Scientist: The target is the protein component of ribonuclease P from Candidatus Kaiserbacteria, and the site is a mostly helical surface. The binder is a nanobody, numbered sequentially rather than by an antibody scheme.

The target sequence is MTRDVRLKRADVAAFGRPSKRFHGALFSLSVAPLPPVRQWAYACIVSKRVAGKATHRNRIKRRCREAARRSLKEFPPQKPAALVFRAKEAAGEATFADIDADVRALVDKIARTGYNLSQ

The starting nanobody is QVQLQESGGGLVQAGGSLRLSCAVSGITFSRLALYWYRQAPGKQRELVAIIISLGSTNYADSAKGRFTISRDNTKNTVYLQMDNLKPEDTAVYYCNALSDSGSYWGQGTQVTVSS

What does the site offer?

Colleague: Small alanines, the target's A97, A101 and A105, lie along a helix among charged residues such as D98, R104, D108 and K109. Every structure and change in binding described here is computed, not measured.

Scientist: Does I50M, in CDR2, give the binder better affinity than it starts with?

Colleague: Yes, better predicted affinity. Isoleucine rests against the target's A101 and A105, while the longer, more flexible methionine reaches A101 and D102. Elsewhere, packing on target A97 and a salt bridge to target R112 are lost, so the contacts don't readily explain the gain. This design becomes the incumbent, the best so far, on which the next substitution is made.

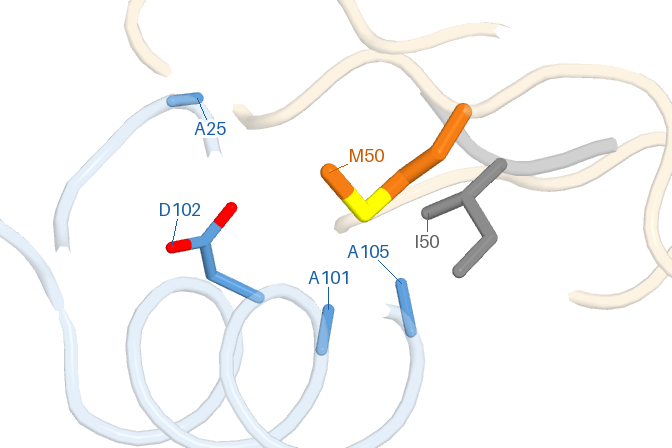
I50M beside target A25, A101, D102 and A105, with the old side chain gray, the new one orange and target residues blue. Dashes in these pictures mark polar contacts in a single prediction; the description keeps to bonds found in a majority of the models.

Scientist: Is L98F, in CDR3, expected to increase affinity?

Colleague: No, a large decrease is expected. Leucine lies against the target's D100 and A101, and with phenylalanine the binder cannot be placed reliably. The ring may be hard to accommodate among this design's other side chains. The incumbent stays.

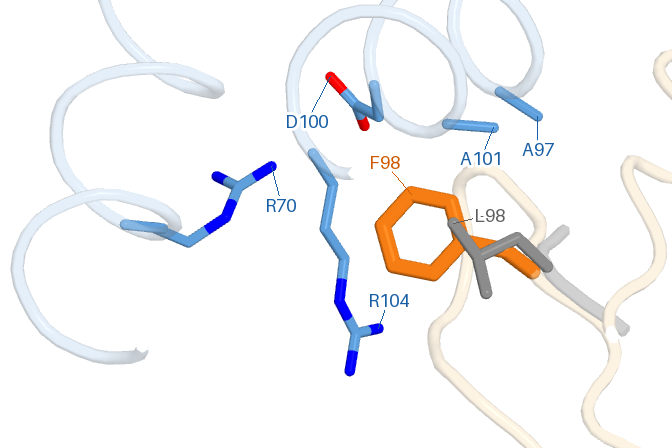
L98F with target R70, A97, D100, A101 and R104.

Scientist: Which direction does binding move with Y35K, L54F and L98F together?

Colleague: Sharply downward in the prediction. In the incumbent, Y35 of CDR1 touches target A101 and hydrogen-bonds to its backbone, while L54 of CDR2 touches target A94. The variant has no dependable binding geometry. Lysine might sit poorly near target R104, but L98F alone already does comparable harm, so the other two can't be judged.

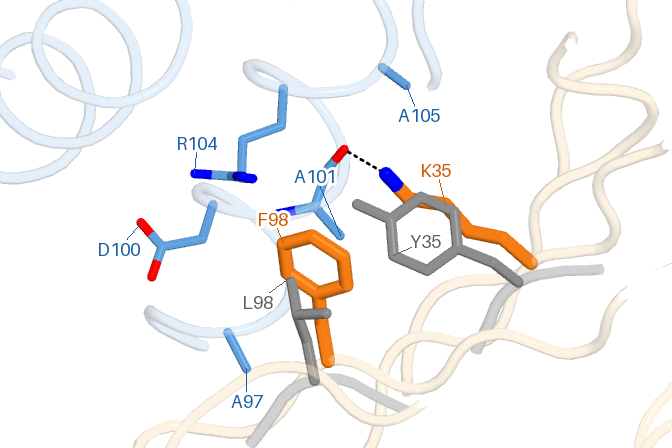
L98F and Y35K with target A97, D100, A101, R104 and A105.

Scientist: Would Y35F disrupt binding?

Colleague: No, it greatly enhances predicted binding. Removing the hydroxyl gives up the hydrogen bond to target A101, but the ring now lies against both A101 and R104. The binder's E46 regains its salt bridge with target R112, and the backbones of binder L54 and D100 bond to target D98 and R63, respectively. Perhaps the hydroxyl costs more to strip of water than it repays here. F35 is carried forward.

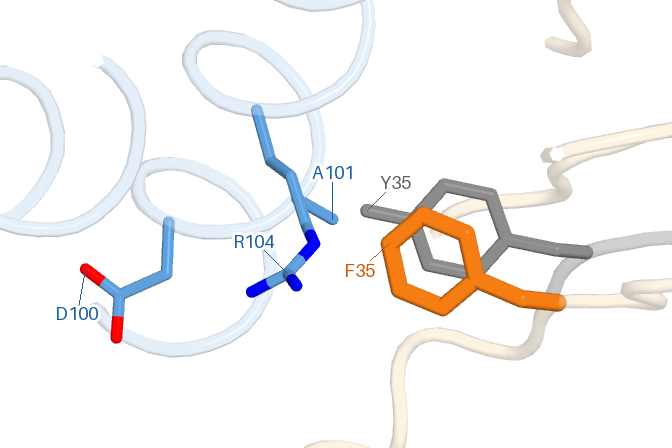
Y35F with target D100, A101 and R104.

Scientist: Do I52M, L54I and N58Y, all in CDR2, damage binding?

Colleague: They don't; modelled binding improves. Methionine keeps isoleucine's contacts with target L26 and D98 and adds A25 and D102. Where asparagine only grazes target A105 and K109, tyrosine covers them and hydrogen-bonds to D108. Binder position 54 loses target A94 but keeps its backbone bond to D98. The longer side chains at 52 and 58 plausibly cover more surface, though no substitution can take sole credit. All three enter the incumbent.

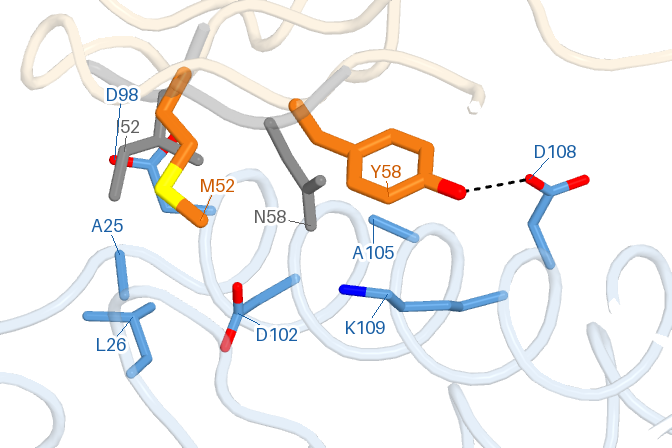
I52M and N58Y with target A25, L26, D98, D102, A105, D108 and K109.

Scientist: Is the effect of A33Y, in CDR1, positive, negative or null?

Colleague: Strongly negative for predicted affinity. The binder's alanine just brushes target A97, D98 and A101, and with tyrosine no trustworthy complex emerges. Light contact need not mean spare room: the helix probably passes too close for a ring. A33 stays.

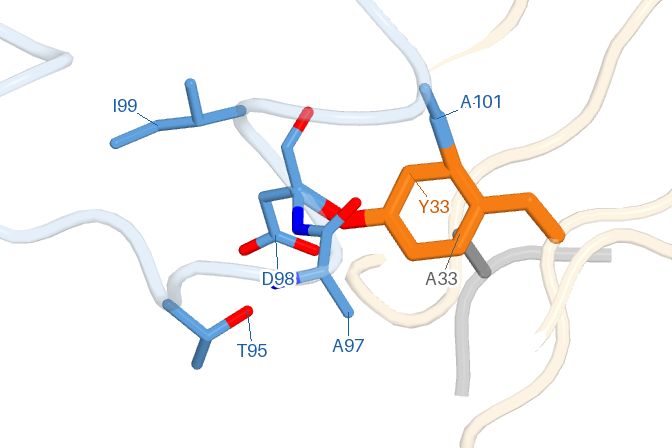
A33Y with target T95, A97, D98, I99 and A101.

Scientist: Do R31G, M52I and I54G give better affinity than the incumbent has?

Colleague: No, much poorer predicted affinity. The binder's R31, in CDR1, makes only glancing contact, as does its replacement. Isoleucine at 52 gives up target A25 and D102, and glycine at 54 loses the backbone bond to target D98. A new salt bridge from binder D61 to target K109 doesn't compensate. Reduced packing and loops loosened by glycine could both contribute.

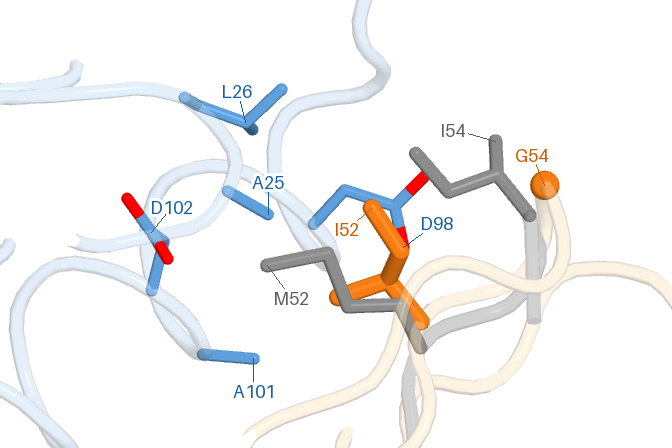
M52I and I54G with target A25, L26, D98, A101 and D102.

Scientist: Is A33I expected to increase affinity?

Colleague: No, a large decrease is expected. Alanine's light touch on the helix gives way to a complex too uncertain to read. With both a ring and a branched aliphatic side chain faring badly, I infer that binder position 33 has little room.

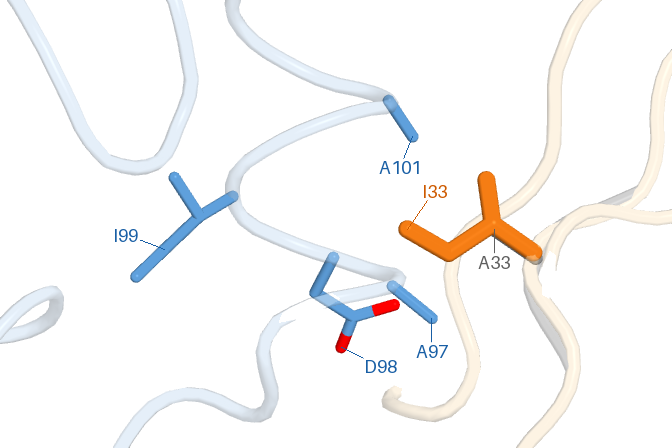
A33I laid onto the earlier design's pose, with target A97, D98, I99 and A101.

Scientist: Which way does binding move with the reversal F35Y?

Colleague: Downward, as computed. Either ring rests against target A101 and R104, so the contacts don't explain the difference. It does agree with the earlier preference for phenylalanine, and with a cost for burying the hydroxyl. The incumbent keeps F35.

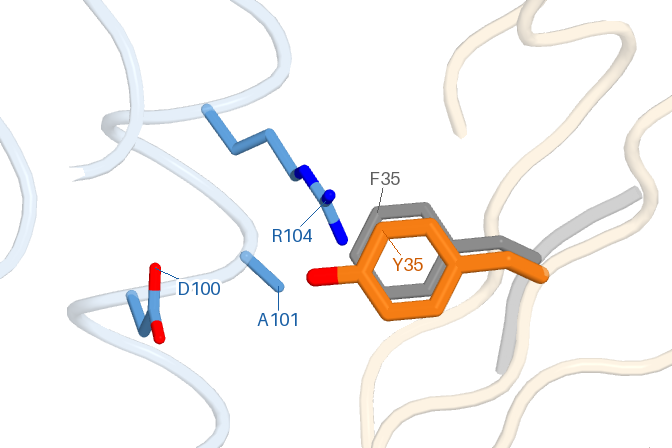
F35Y with target D100, A101 and R104.

Scientist: Would R31N, F35Y and D100F in the binder disrupt binding?

Colleague: Yes, predicted binding is severely disrupted. The binder's D100, in CDR3, hydrogen-bonds to the backbone of target F96 and A97, where a helix begins, a setting that generally suits aspartate. Phenylalanine's side chain cannot make those bonds, and the variant finds no convincing placement. However, F35Y is unfavorable by itself, and the share of R31N is unknown.

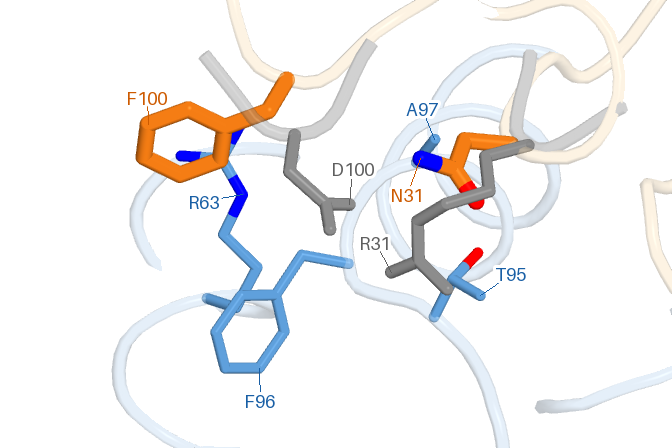
Binder D100F and R31N with target R63, T95, F96 and A97.

Scientist: Assess whether S99E with D100Y, in CDR3, damages binding.

Colleague: It does; modelled binding suffers badly. Tyrosine lies against target R63 and F96 and bonds to R63 through its backbone, but aspartate's bonds to the target backbone are gone. Glutamate, like serine, hardly reaches the target. The salt bridge from binder R45 to target E74 also disappears. The new contacts apparently don't repay the lost polar ones, and neither substitution is kept.

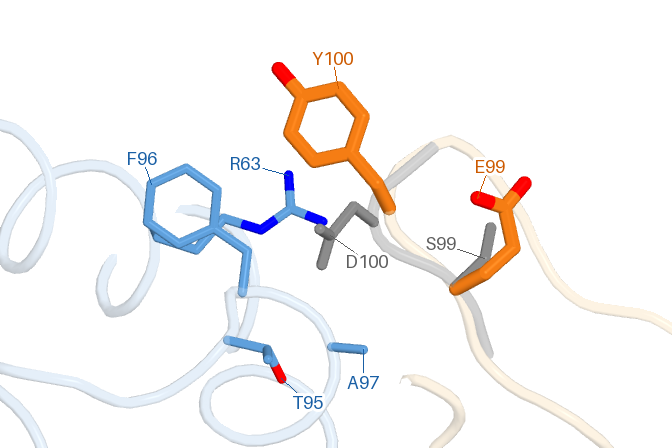
Binder D100Y and S99E with target R63, T95, F96 and A97.

Scientist: Is the effect of S99T positive, negative or null?

Colleague: Essentially null for predicted affinity. Serine skims target A97, whereas threonine makes a backbone hydrogen bond to target R63. Binder R45 again loses target E74, so gain and loss may cancel. The incumbent keeps serine.

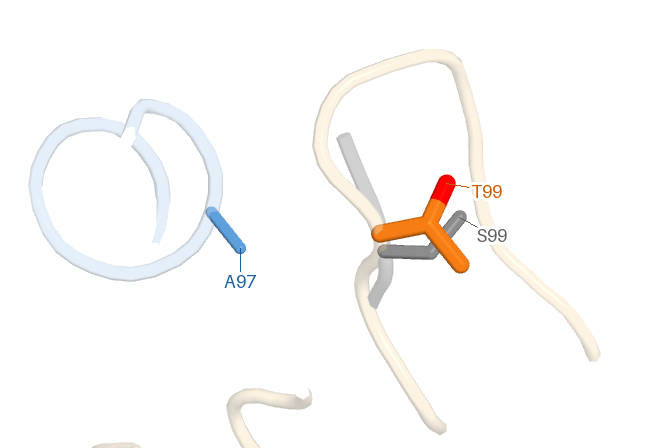
S99T with target A97.

Scientist: Do A33G and Y58A give better affinity than the incumbent has?

Colleague: No, far poorer predicted affinity. Neither shortened residue keeps a lasting hold on the target. Tyrosine's packing on target A105 and K109 and its bond to D108 vanish, and target R112 trades its salt bridge with binder E46 for a bond to the backbone of binder R45. Losing the ring is a plausible cause, but glycine may also loosen CDR1.

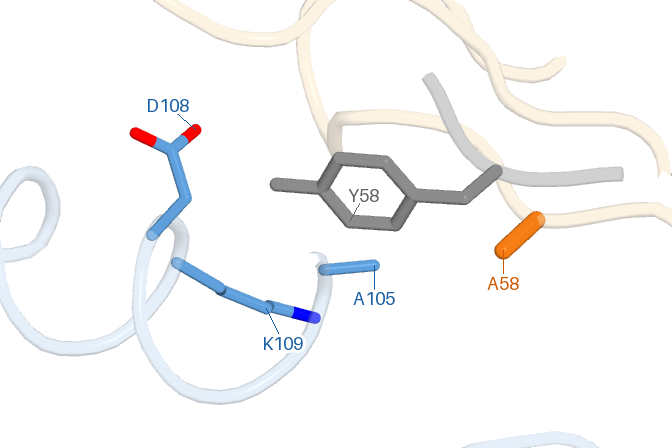
Y58A with target A105, D108 and K109.

Scientist: Are F35Y, M52I and Y58D expected to increase affinity?

Colleague: No, a large decrease is expected. Aspartate at 58 forms a salt bridge with target K109 but forfeits tyrosine's packing and brings a negative charge near target D108. Isoleucine again loses target A25 and D102, and tyrosine at 35 exchanges contact with target R104 for a bond to the A101 backbone. The new polar contacts seem a poor trade, though the blame can't be divided.

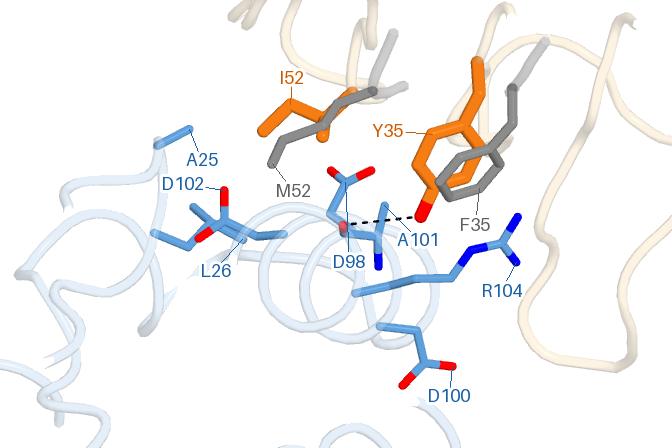
M52I and F35Y with target A25, L26, D98, D100, A101, D102 and R104.

Scientist: Which direction does binding move with M50I and L98F?

Colleague: Upward, in the prediction. Isoleucine touches target A101, R104 and A105, where the incumbent's methionine touches only A101. Leucine's contacts with target D100, A101 and R104 give way to a ring spread across target R70, F96, A97 and D100. The gain comes even though binder D100 loses its bonds to the target backbone.

Earlier, L98F alone fares badly and methionine beats isoleucine, so context matters. Isoleucine may let the ring settle, but binder positions 35, 52, 54 and 58 also differ from those earlier designs. Both substitutions are carried forward.

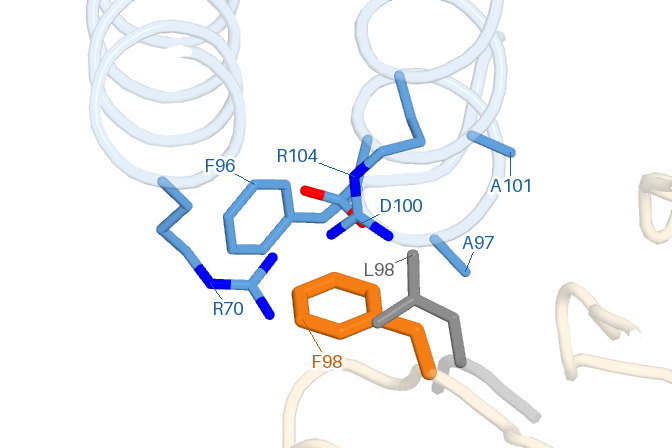
L98F with target R70, F96, A97, D100, A101 and R104.

Scientist: Would M52Y, I54R and F98L disrupt binding?

Colleague: Yes, computed binding is heavily disrupted. Tyrosine gains a hydrogen bond to target D102 but loses L26. Arginine leaves target D98 for the backbone of E93. Leucine gives up target R70, F96 and A97, although binder D100 recovers its bonds to the latter two. With so much shifting, this design alone can't identify a cause. The incumbent stays.

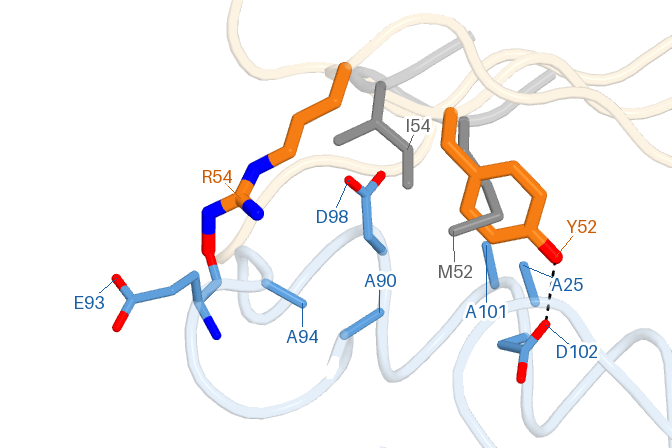
M52Y and I54R with target A25, A90, E93, A94, D98, A101 and D102.

Scientist: Does I54R alone damage binding?

Colleague: It does; predicted binding suffers greatly. Isoleucine rests against target D98 and bonds to it through the binder's backbone, and arginine exchanges both for a bond to the backbone of target E93. This suggests that holding CDR2 against D98 matters more than offering a positive charge to an acidic patch. The substitution is not kept.

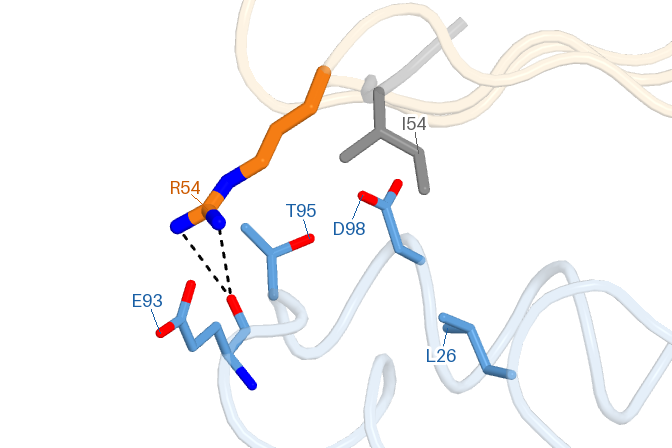
I54R with target L26, E93, T95 and D98.

Scientist: Which design is best overall?

Colleague: The one that M50I with L98F produces. Relative to the start it carries Y35F, I52M, L54I, N58Y and L98F, with position 50 back at isoleucine. Its predicted binding is far better than the start's, and its interface is modelled with confidence.

Its sequence is QVQLQESGGGLVQAGGSLRLSCAVSGITFSRLALFWYRQAPGKQRELVAIIMSIGSTYYADSAKGRFTISRDNTKNTVYLQMDNLKPEDTAVYYCNAFSDSGSYWGQGTQVTVSS

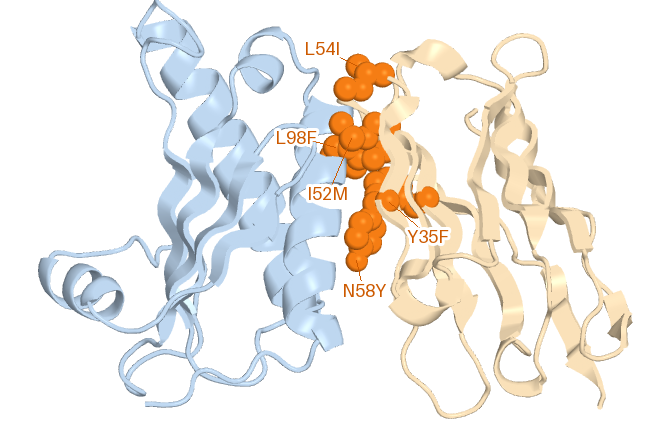
The whole final complex, with the target pale blue, the binder pale orange and the side chains that differ from the start as orange spheres.

Scientist: What does this target want from a binder?

Colleague: The predictions favor hydrophobic side chains over the helix's alanines and the stems of its charged residues. That means phenylalanine rather than tyrosine at binder position 35, against target A101 and R104, and a small alanine at binder position 33. Phenylalanine at binder position 98 is favored only in the later setting, which includes isoleucine at 50.

In CDR2, they favor M52, I54 and Y58 as a set: a flexible side chain reaching target A25 and L26, an aliphatic residue at target D98, and a ring that covers target A105 and K109 while bonding to D108. Polar contacts complete the modelled interface, from binder S53, Y37, R45 and E46 to target D98, R104, E74 and R112, respectively.

In the binder, the predictions argue against bulk at 33, a hydroxyl on the ring at 35 and arginine at 54. Less certainly, because those substitutions come in groups, they also disfavor removing the ring at 58, returning to isoleucine at 52, putting glycines in the contact loops or placing an aromatic residue at 100.